A minibinder for a predicted bacterial nuclease domain protein

The binder covers a surface where two short helical stretches, neighbouring strands and their loops meet, mixing leucines and aromatic rings with acidic side chains. This surface belongs to a bacterial protein annotated as a predicted pPIWI-associating nuclease group 2 domain-containing protein, of which the sequence here may be a single domain. The binder has 64 residues and meets it with two helices.

Target sequence: MDDKNRMLRRKIVVAVQATDYQDTQAWSDLDLLSTSTQIDTVETFENEIRFEGDQFQGPLTWYVVLRYGMNTDDPLETSESFPGTFHGRVVDSEPVIDDMTVDTSSFHGEIADHDASDF

Starting binder: PPLSREEKNQVIDEVIHTNIQRGLDRVRREQGGVLDDPGVYFRAVQGFVRQNFRLAMALIRAAQ

The two are predicted to dock like this:
């Protein structure tokens, strides 16, 4: 892995972390999960970023806080993580993030047959 | 017509909050002060949310 790609990978990571997450496709899926969803942090994996011409894509992990009953006396919150991706392109040697996604299927892909046990 | 995003959000909020509080109350009655341990409490809430989110989504899909 050459030094030019290492510098570009680090610029991409910075660009991902600087993205307004509410402007991404991922937010539409995360915002559904609770009435007061908060994005806590996004983990990126710079060595797993792939390049195709002037385009790039890579994996990431969303860490979120989900909140329920915020207008009650007994609000609840929980922390969750979901895999996702980002993609973008290099313009004039600078990365531009085009969009970010999340896979929340682990959270709502199955139908529960009965109440959970105690935990 | 399909439920709006806000309507889905409210169904999810009501189902999850109501059922989790019911589940937590049951644990308190049956297992004493076990939920006073913050780690036990966190895992219980997390587990209840995951299970009840699936129920809420199933109810939303059935209503559409």
């Amino acid at each position: 892995m050459d030094d030019k790609n290492r510098m570009l990978r680090r610029k991409i990571v910075v660009a991902v972390q600087a993205t307004d997450y509410q402007d991404t496709q991922a937010w539409s899926d995360l915002d559904l999960l609770s009435t007061s969803t908060q994005i806590d942090t996004v983990e990126t994996f710079e060595n797993e970023i792939r390049f195709e011409g002037d385009q790039f894509q890579g994996p990431l992990t969303w860490y979120v806080v989900l909140r329920y009953g915020m207008n009650t006396d007994d609000p609840l919150e929980t922390s969750e993580s979901f895999p996702g991706t980002f993609h973008g392109r290099v313009v004039d040697s600078e990365p531009v993030i085009d969009d970010m996604t999340v896979d929340t299927s682990s959270f709502h892909g199955e139908i529960a047959d009965h109440d959970a046990s105690d935990f | 017509p399909p439920l709006s995003r806000e309507e889905k959000n409210q169904v999810i909020d009501e189902v999850i909050h109501t059922n989790i509080q019911r589940g937590l109350d049951r644990v308190r009655r049956e297992q004493g002060g076990v939920l006073d341990d913050p780690g036990v409490y966190f895992r219980a809430v997390q587990g209840f949310v995951r299970q009840n989110f699936r129920l809420a989504m199933a109810l939303i899909r059935a209503a559409q």

All structures and all shifts in binding described here are computed predictions, and none has been checked by experiment. Each round edits the template, meaning the best design so far, and is judged against it. Edited positions always belong to the binder.

What comes of changing F to Y at position 53? Predicted affinity is lower, and the starting design remains the template. On the binder's second helix, F53 rests against target residues L33, F107 and H108. Tyrosine keeps the same partners, and binder D13 gains a contact with target Y68, so the contacts do not explain the loss. One possibility is that the added hydroxyl is costly to bury in largely nonpolar surroundings.

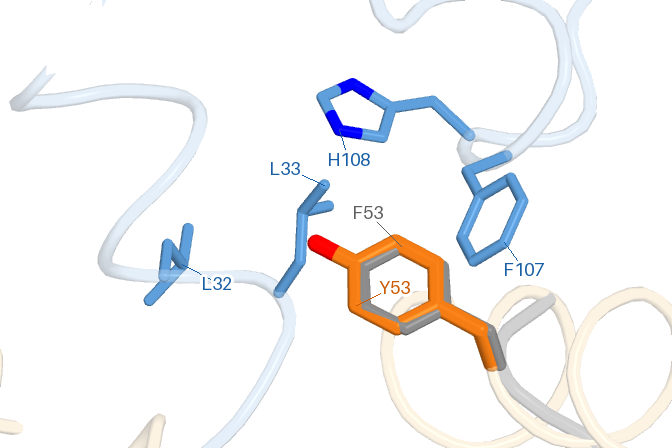
F to Y at position 53, with the old side chain in gray, the new one in orange, and target residues L32, L33, F107 and H108 in blue. Each close-up shows one of several predicted models, with close polar atoms joined by dashes; a bond that most other predictions lack is treated as absent in the text.

How does D to E at position 13 fare alongside F to V at position 53? The pair is predicted to be severely damaging. In the template, D13 on the first helix hydrogen-bonds to target T35 and the backbone of target G69. The variant cannot be placed reliably on the target, so its contacts are unknown. Glutamate may overreach those partners and valine may underfill the space of the ring, but neither edit can be blamed alone.

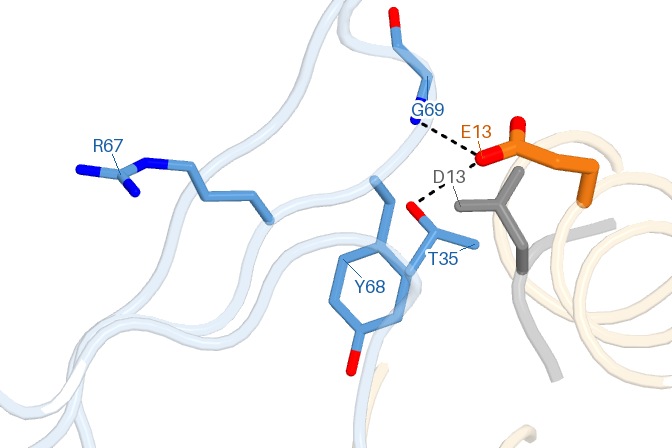
D to E at position 13, with target residues T35, R67, Y68 and G69.

What about V to N at position 45? Computed binding goes down. The valine, on the second helix, only grazes target E77 and T78, and asparagine finds no lasting partner. Elsewhere, binder N9, Q21 and F42 lose their packing against target T35, L76 and S79, respectively, though binder D13 and R54 gain contacts. Asparagine is a poor helix former, so it may unsettle the way the helices sit.

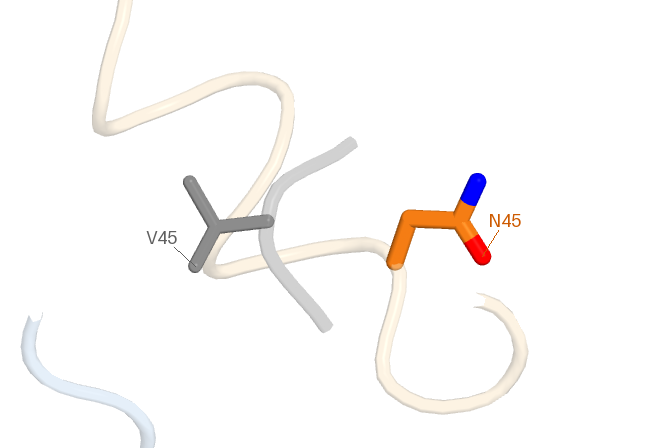
V to N at position 45, with the old binder laid onto the new pose and no target residue near enough to draw.

Does R to Q at position 54 make a difference? It is predicted to be neutral, and the template keeps its arginine. That second-helix residue lies at the fringe of target F107, H108 and A112, whereas glutamine settles against H108. In this template, the positive charge seems to be dispensable.

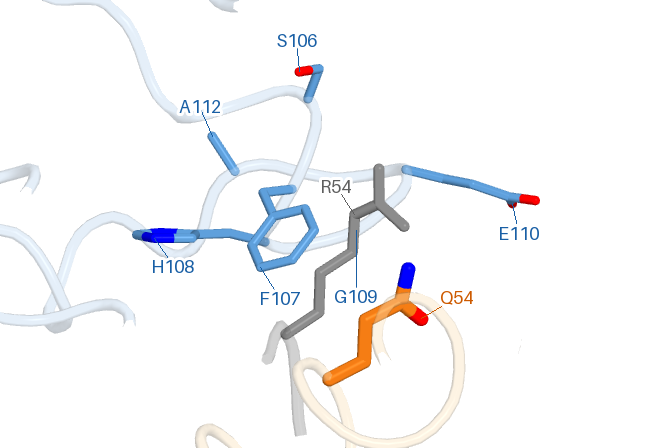
R to Q at position 54, with target residues including F107, H108 and A112.

What happens with V to I at position 27 and Q to M at position 46? Together they are predicted to be deleterious. Binder V27, on the first helix, brushes target F119, while isoleucine holds no consistent contact. On the second helix, Q46 hydrogen-bonds to the backbone of target S79 and leans on target E80. Methionine gives up that bond and only skims the strand, and binder F42 loses its contact with S79. This round cannot separate the effects of the two edits.

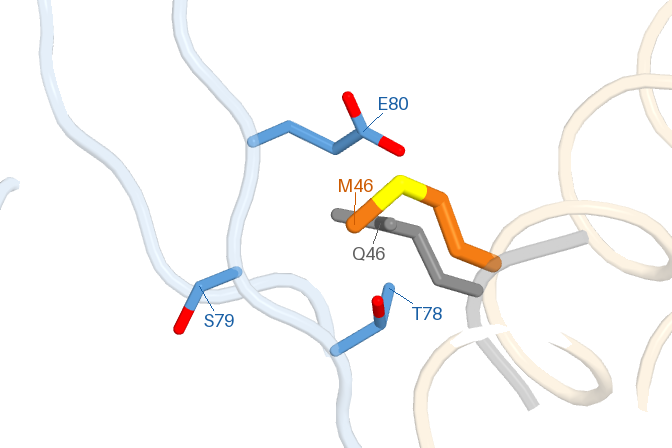
Q to M at position 46, with target residues T78, S79 and E80.

How does the design respond to K to F at position 8 with I to F at position 16? Predicted affinity is far lower. Both positions lie on the first helix, where K8 is only just within reach of target L32 and I16 sits against target Y68. No dependable binding arrangement emerges for the variant. A ring at position 16 might crowd the tyrosine, although the edit at position 8 could also be responsible.

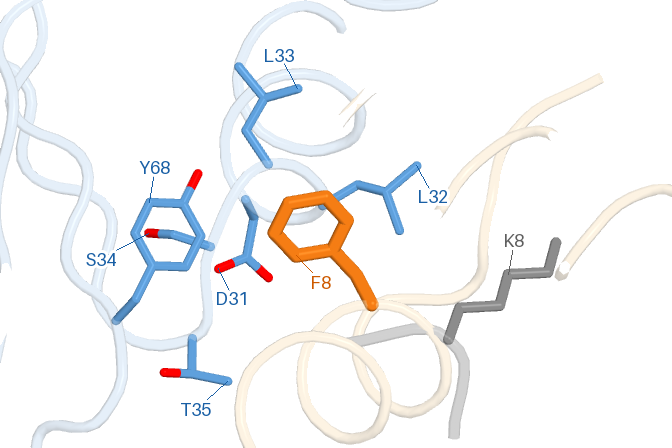
K to F at position 8, with the variant laid onto the earlier design's pose beside target residues D31 to T35 and Y68.

What follows from D to H at position 13 and I to M at position 20? Computed binding goes down sharply. The template's D13 bonds to target T35 and G69, and its I20, two turns along the first helix, lies against target L76. The modelled complex is too uncertain to show what the replacements do. Both pairs that remove D13 fare very poorly, which suggests that its short hydrogen-bonding side chain matters, but neither isolates it.

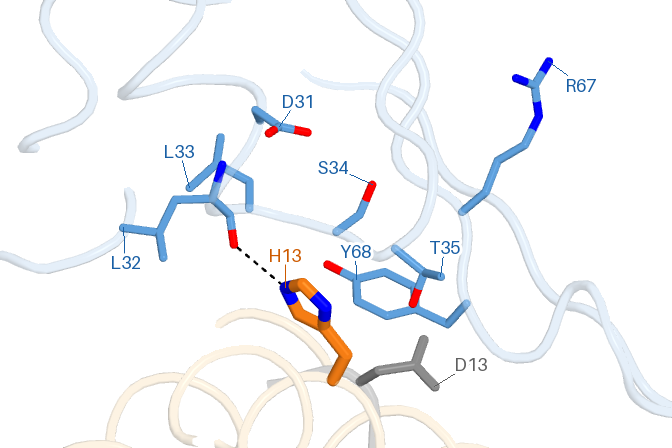
D to H at position 13, with target residues D31 to T35, R67 and Y68.

What does F to R at position 53 do? It is predicted to be strongly deleterious. Arginine still lies along target L33 and F107 and adds a hydrogen bond to the backbone of target L32, but it loses target H108. Binder N9 and I12 also give up contacts with L32, and binder H17 loses its bond to target T72, while binder Q21 gains one to target D74. A long, charged side chain probably suits this nonpolar patch much less well than a ring does.

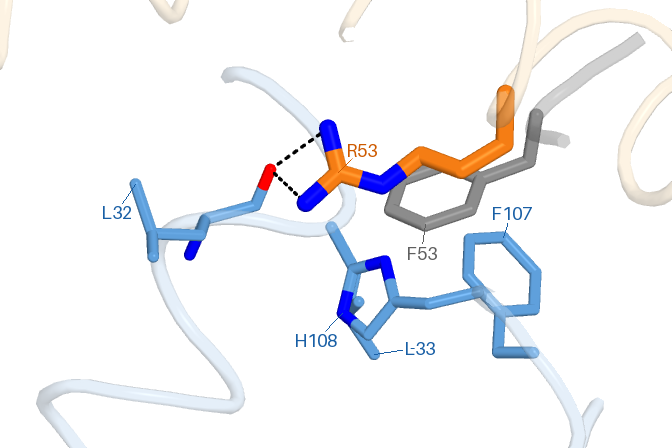
F to R at position 53, with target residues L32, L33, F107 and H108.

And F to H at position 53? Predicted affinity is lower, by less than with arginine. Histidine keeps target L33 and F107 and bonds to the backbone of L33, but the contact with target H108 disappears, as does the bond from binder H17 to target T72. The single edits here together suggest that a ring helps and that a wholly nonpolar ring fits best.

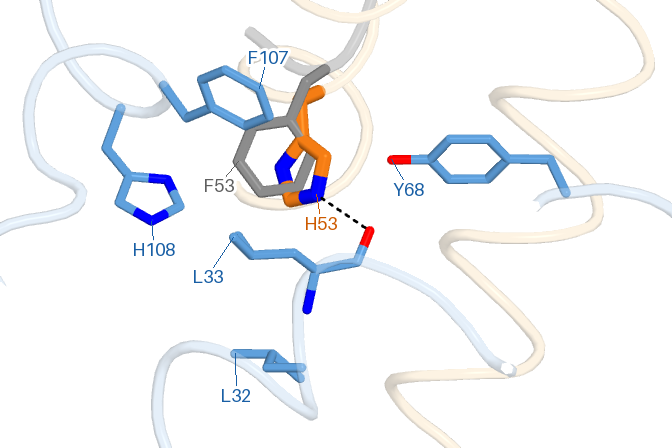
F to H at position 53, with target residues L32, L33, Y68, F107 and H108.

How does I to V at position 16 turn out? It is predicted to be beneficial, and this variant becomes the template. Valine is one carbon smaller and meets target Y68 just as isoleucine does. On the other helix, binder R54 gains a hydrogen bond to the backbone of target F107. The smaller side chain may let the binder seat itself more comfortably, though the local contact does not show why.

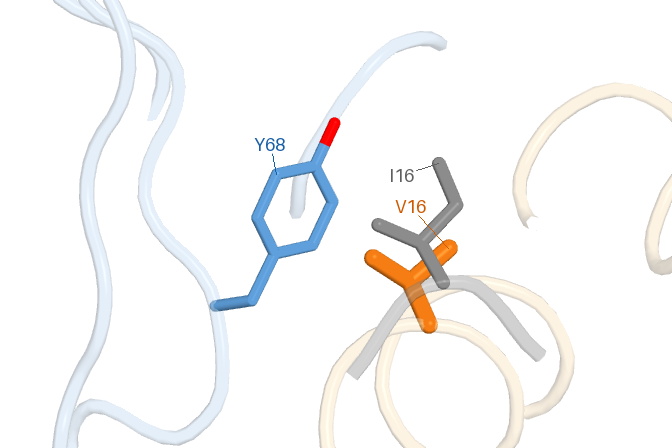
I to V at position 16, with target residue Y68.

What is the effect of Q to G at position 46? The edit is predicted to be tolerated, with no clear gain, and is not carried forward. Glycine loses the hydrogen bond to the backbone of target S79 and has only glancing contact with target T78 and E80. That bond therefore seems to contribute little, and its loss alone is unlikely to explain the earlier round with methionine here.

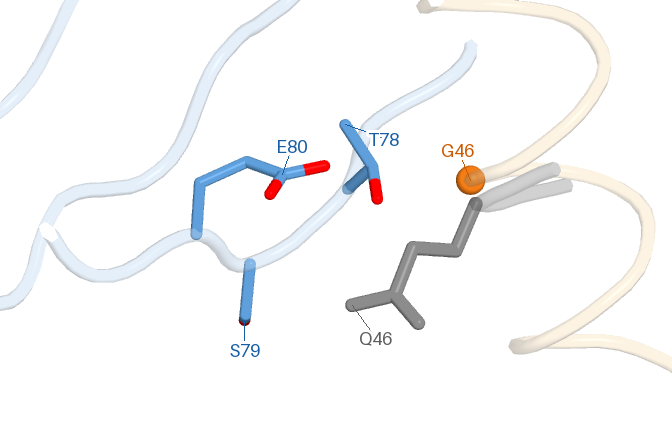
Q to G at position 46, with target residues T78, S79 and E80.

Where does R to I at position 50 lead? Computed binding goes down by a wide margin. From the second helix, arginine forms a salt bridge with target E80 and lies against target F107. Isoleucine preserves the contact with the ring but cannot pair with the acid. Other contacts rearrange, with binder N9 losing its bond to the backbone of target D31 and binder I12 moving from target L32 to T35. Nonpolar packing alone appears insufficient at this position.

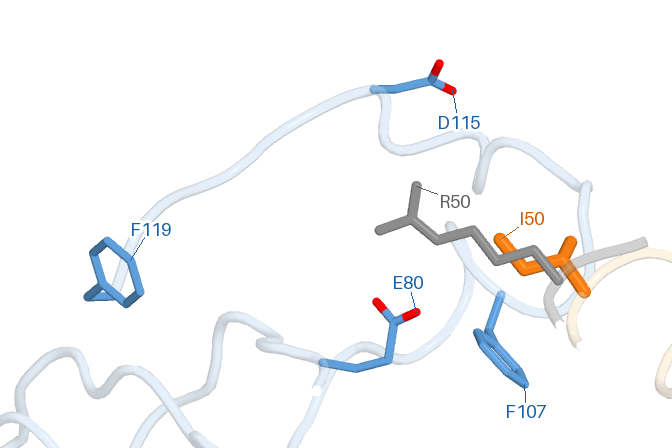
R to I at position 50, with target residues E80, F107, D115 and F119.

What happens on changing R to F at position 5? Predicted affinity is higher, and the edit joins V16 in the template. Near the start of the first helix, arginine makes a salt bridge with target D31 and a hydrogen bond to the backbone of target S28. Phenylalanine trades these for packing against target D31 and L32. Binder N9 also gains a bond to the backbone of target S34, and binder Q21 engages target D74 more closely. Covering the leucine may be worth more than a peripheral salt bridge that must compete with water.

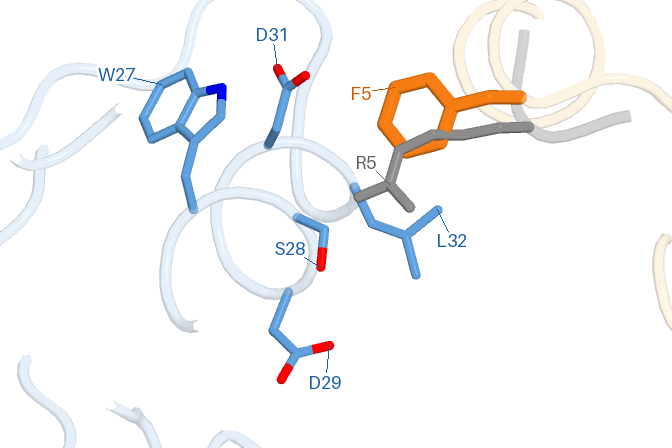
R to F at position 5, with target residues W27, S28, D29, D31 and L32.

How do I to T at position 20 and Q to R at position 46 fare together? The pair is predicted to be advantageous, and both enter the template. Threonine retains isoleucine's contact with target L76. Arginine drops the bond to the backbone of target S79 and hovers near target T78 to E80, while binder Q21 loses a bond to target D74. These contacts do not account for the gain. Extra positive charge near an acidic surface might help, but neither edit is tested alone.

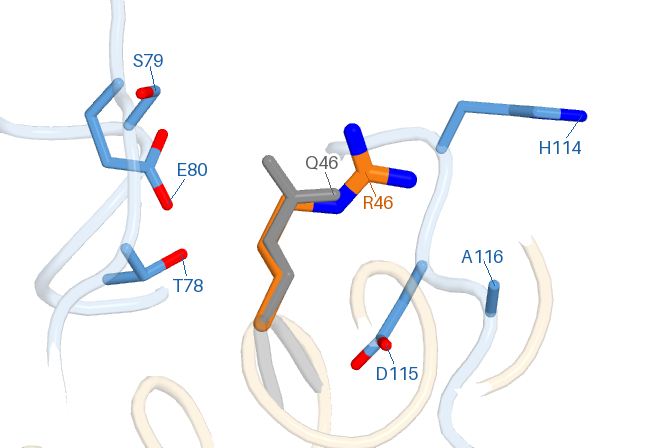
Q to R at position 46, with target residues T78 to E80 and H114 to A116.

What about Q to R at position 21? Computed binding is essentially unchanged, so the template stays as it is. This first-helix glutamine bonds to the backbone of target D74 and rests on target D74 and L76. Arginine does the same, adding a salt bridge with D74 and a bond to the backbone of target P75. However, binder H17 loses hydrogen bonds to target T72 and D74, so the gains and losses may cancel.

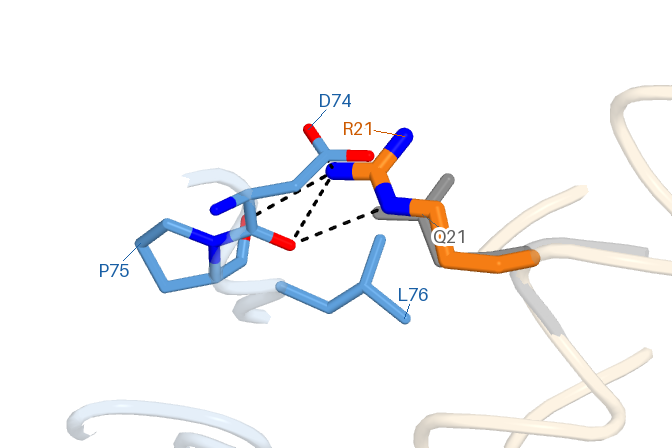
Q to R at position 21, with target residues D74, P75 and L76.

What comes of R to M at position 50? It is predicted to be highly damaging. In this template, arginine pairs with target E80 and D113 while resting on target F107. Methionine merely brushes target H108, and the whole binder shifts, taking its F5 away from target D31 and L32. As with isoleucine, the likeliest cause is the missing positive charge, for which a long, flexible side chain does not compensate.

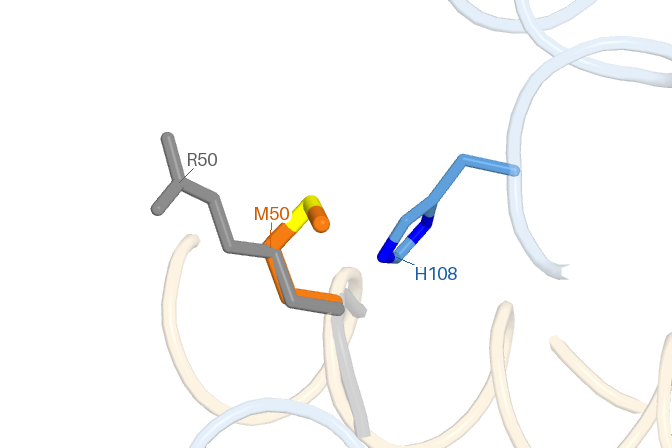
R to M at position 50, with the old binder laid onto the new pose beside target residue H108.

How does F to R at position 5 combine with N to K at position 9? The combination is predicted to be neutral and is not kept. Arginine exchanges the ring's packing for its former links to target S28 and D31. One turn along the helix, asparagine bonds to the backbones of target D31 and L32 and touches target T35. Lysine loses the bond to L32 but lies against all of these residues and forms a salt bridge with D31. It may offset the loss of phenylalanine, though its separate effect is unknown.

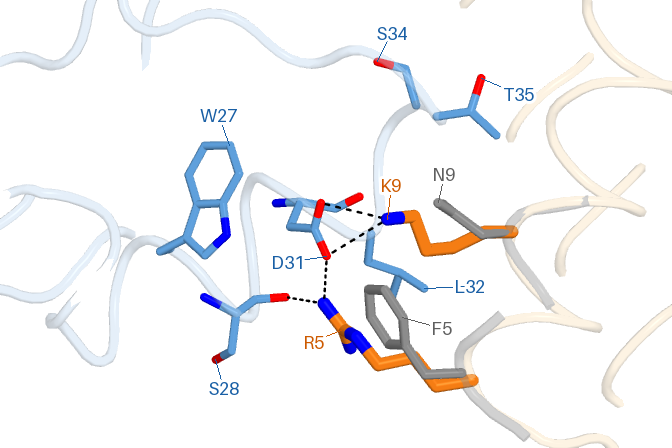
N to K at position 9 and F to R at position 5, with target residues including S28, D31, L32 and T35.

The best design in the series carries R to F at position 5, I to V at position 16, I to T at position 20 and Q to R at position 46. Its predicted affinity is far higher than that of the start, and its interface is modelled with confidence.

Final binder: PPLSFEEKNQVIDEVVHTNTQRGLDRVRREQGGVLDDPGVYFRAVRGFVRQNFRLAMALIRAAQ

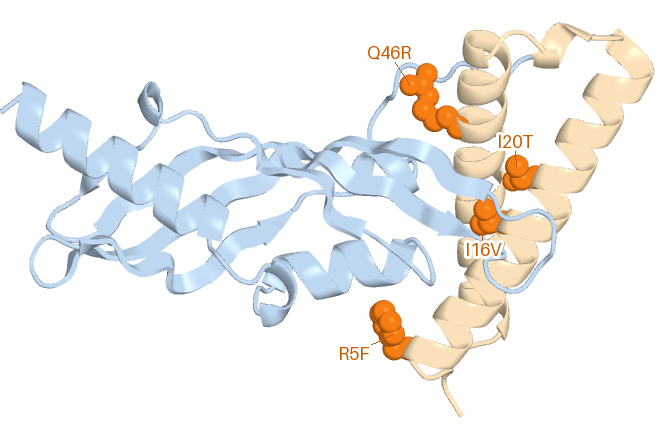
The whole final complex, with the target in pale blue, the binder in pale orange and the side chains that differ from the start as orange spheres.

What does this target want from a binder? On the second helix, the predictions most clearly favor arginine at position 50, reaching target E80 and D113, and phenylalanine at position 53, against target L33, F107 and H108. Beside them, binder V49 sits among target Y68, T78 and F107, though it is never varied. Binder R54 bonds to the target backbone and pairs with target D113 in the final model, although glutamine does about as well there in the starting design.

On the first helix, the predictions favor phenylalanine at position 5 over target L32 and a compact valine at position 16 against target Y68. Binder N9, D13, H17 and Q21 supply hydrogen bonds, often to the target backbone. Threonine at position 20 and arginine at position 46 are supported only as a pair.

The predictions argue against nonpolar replacements at position 50, polar or charged ones at position 53, and asparagine at position 45. Paired edits also advise caution about replacing binder D13 or putting large rings at positions 8 and 16. An added salt bridge or hydrogen bond does not by itself raise predicted affinity, so each is best weighed against the contacts it displaces.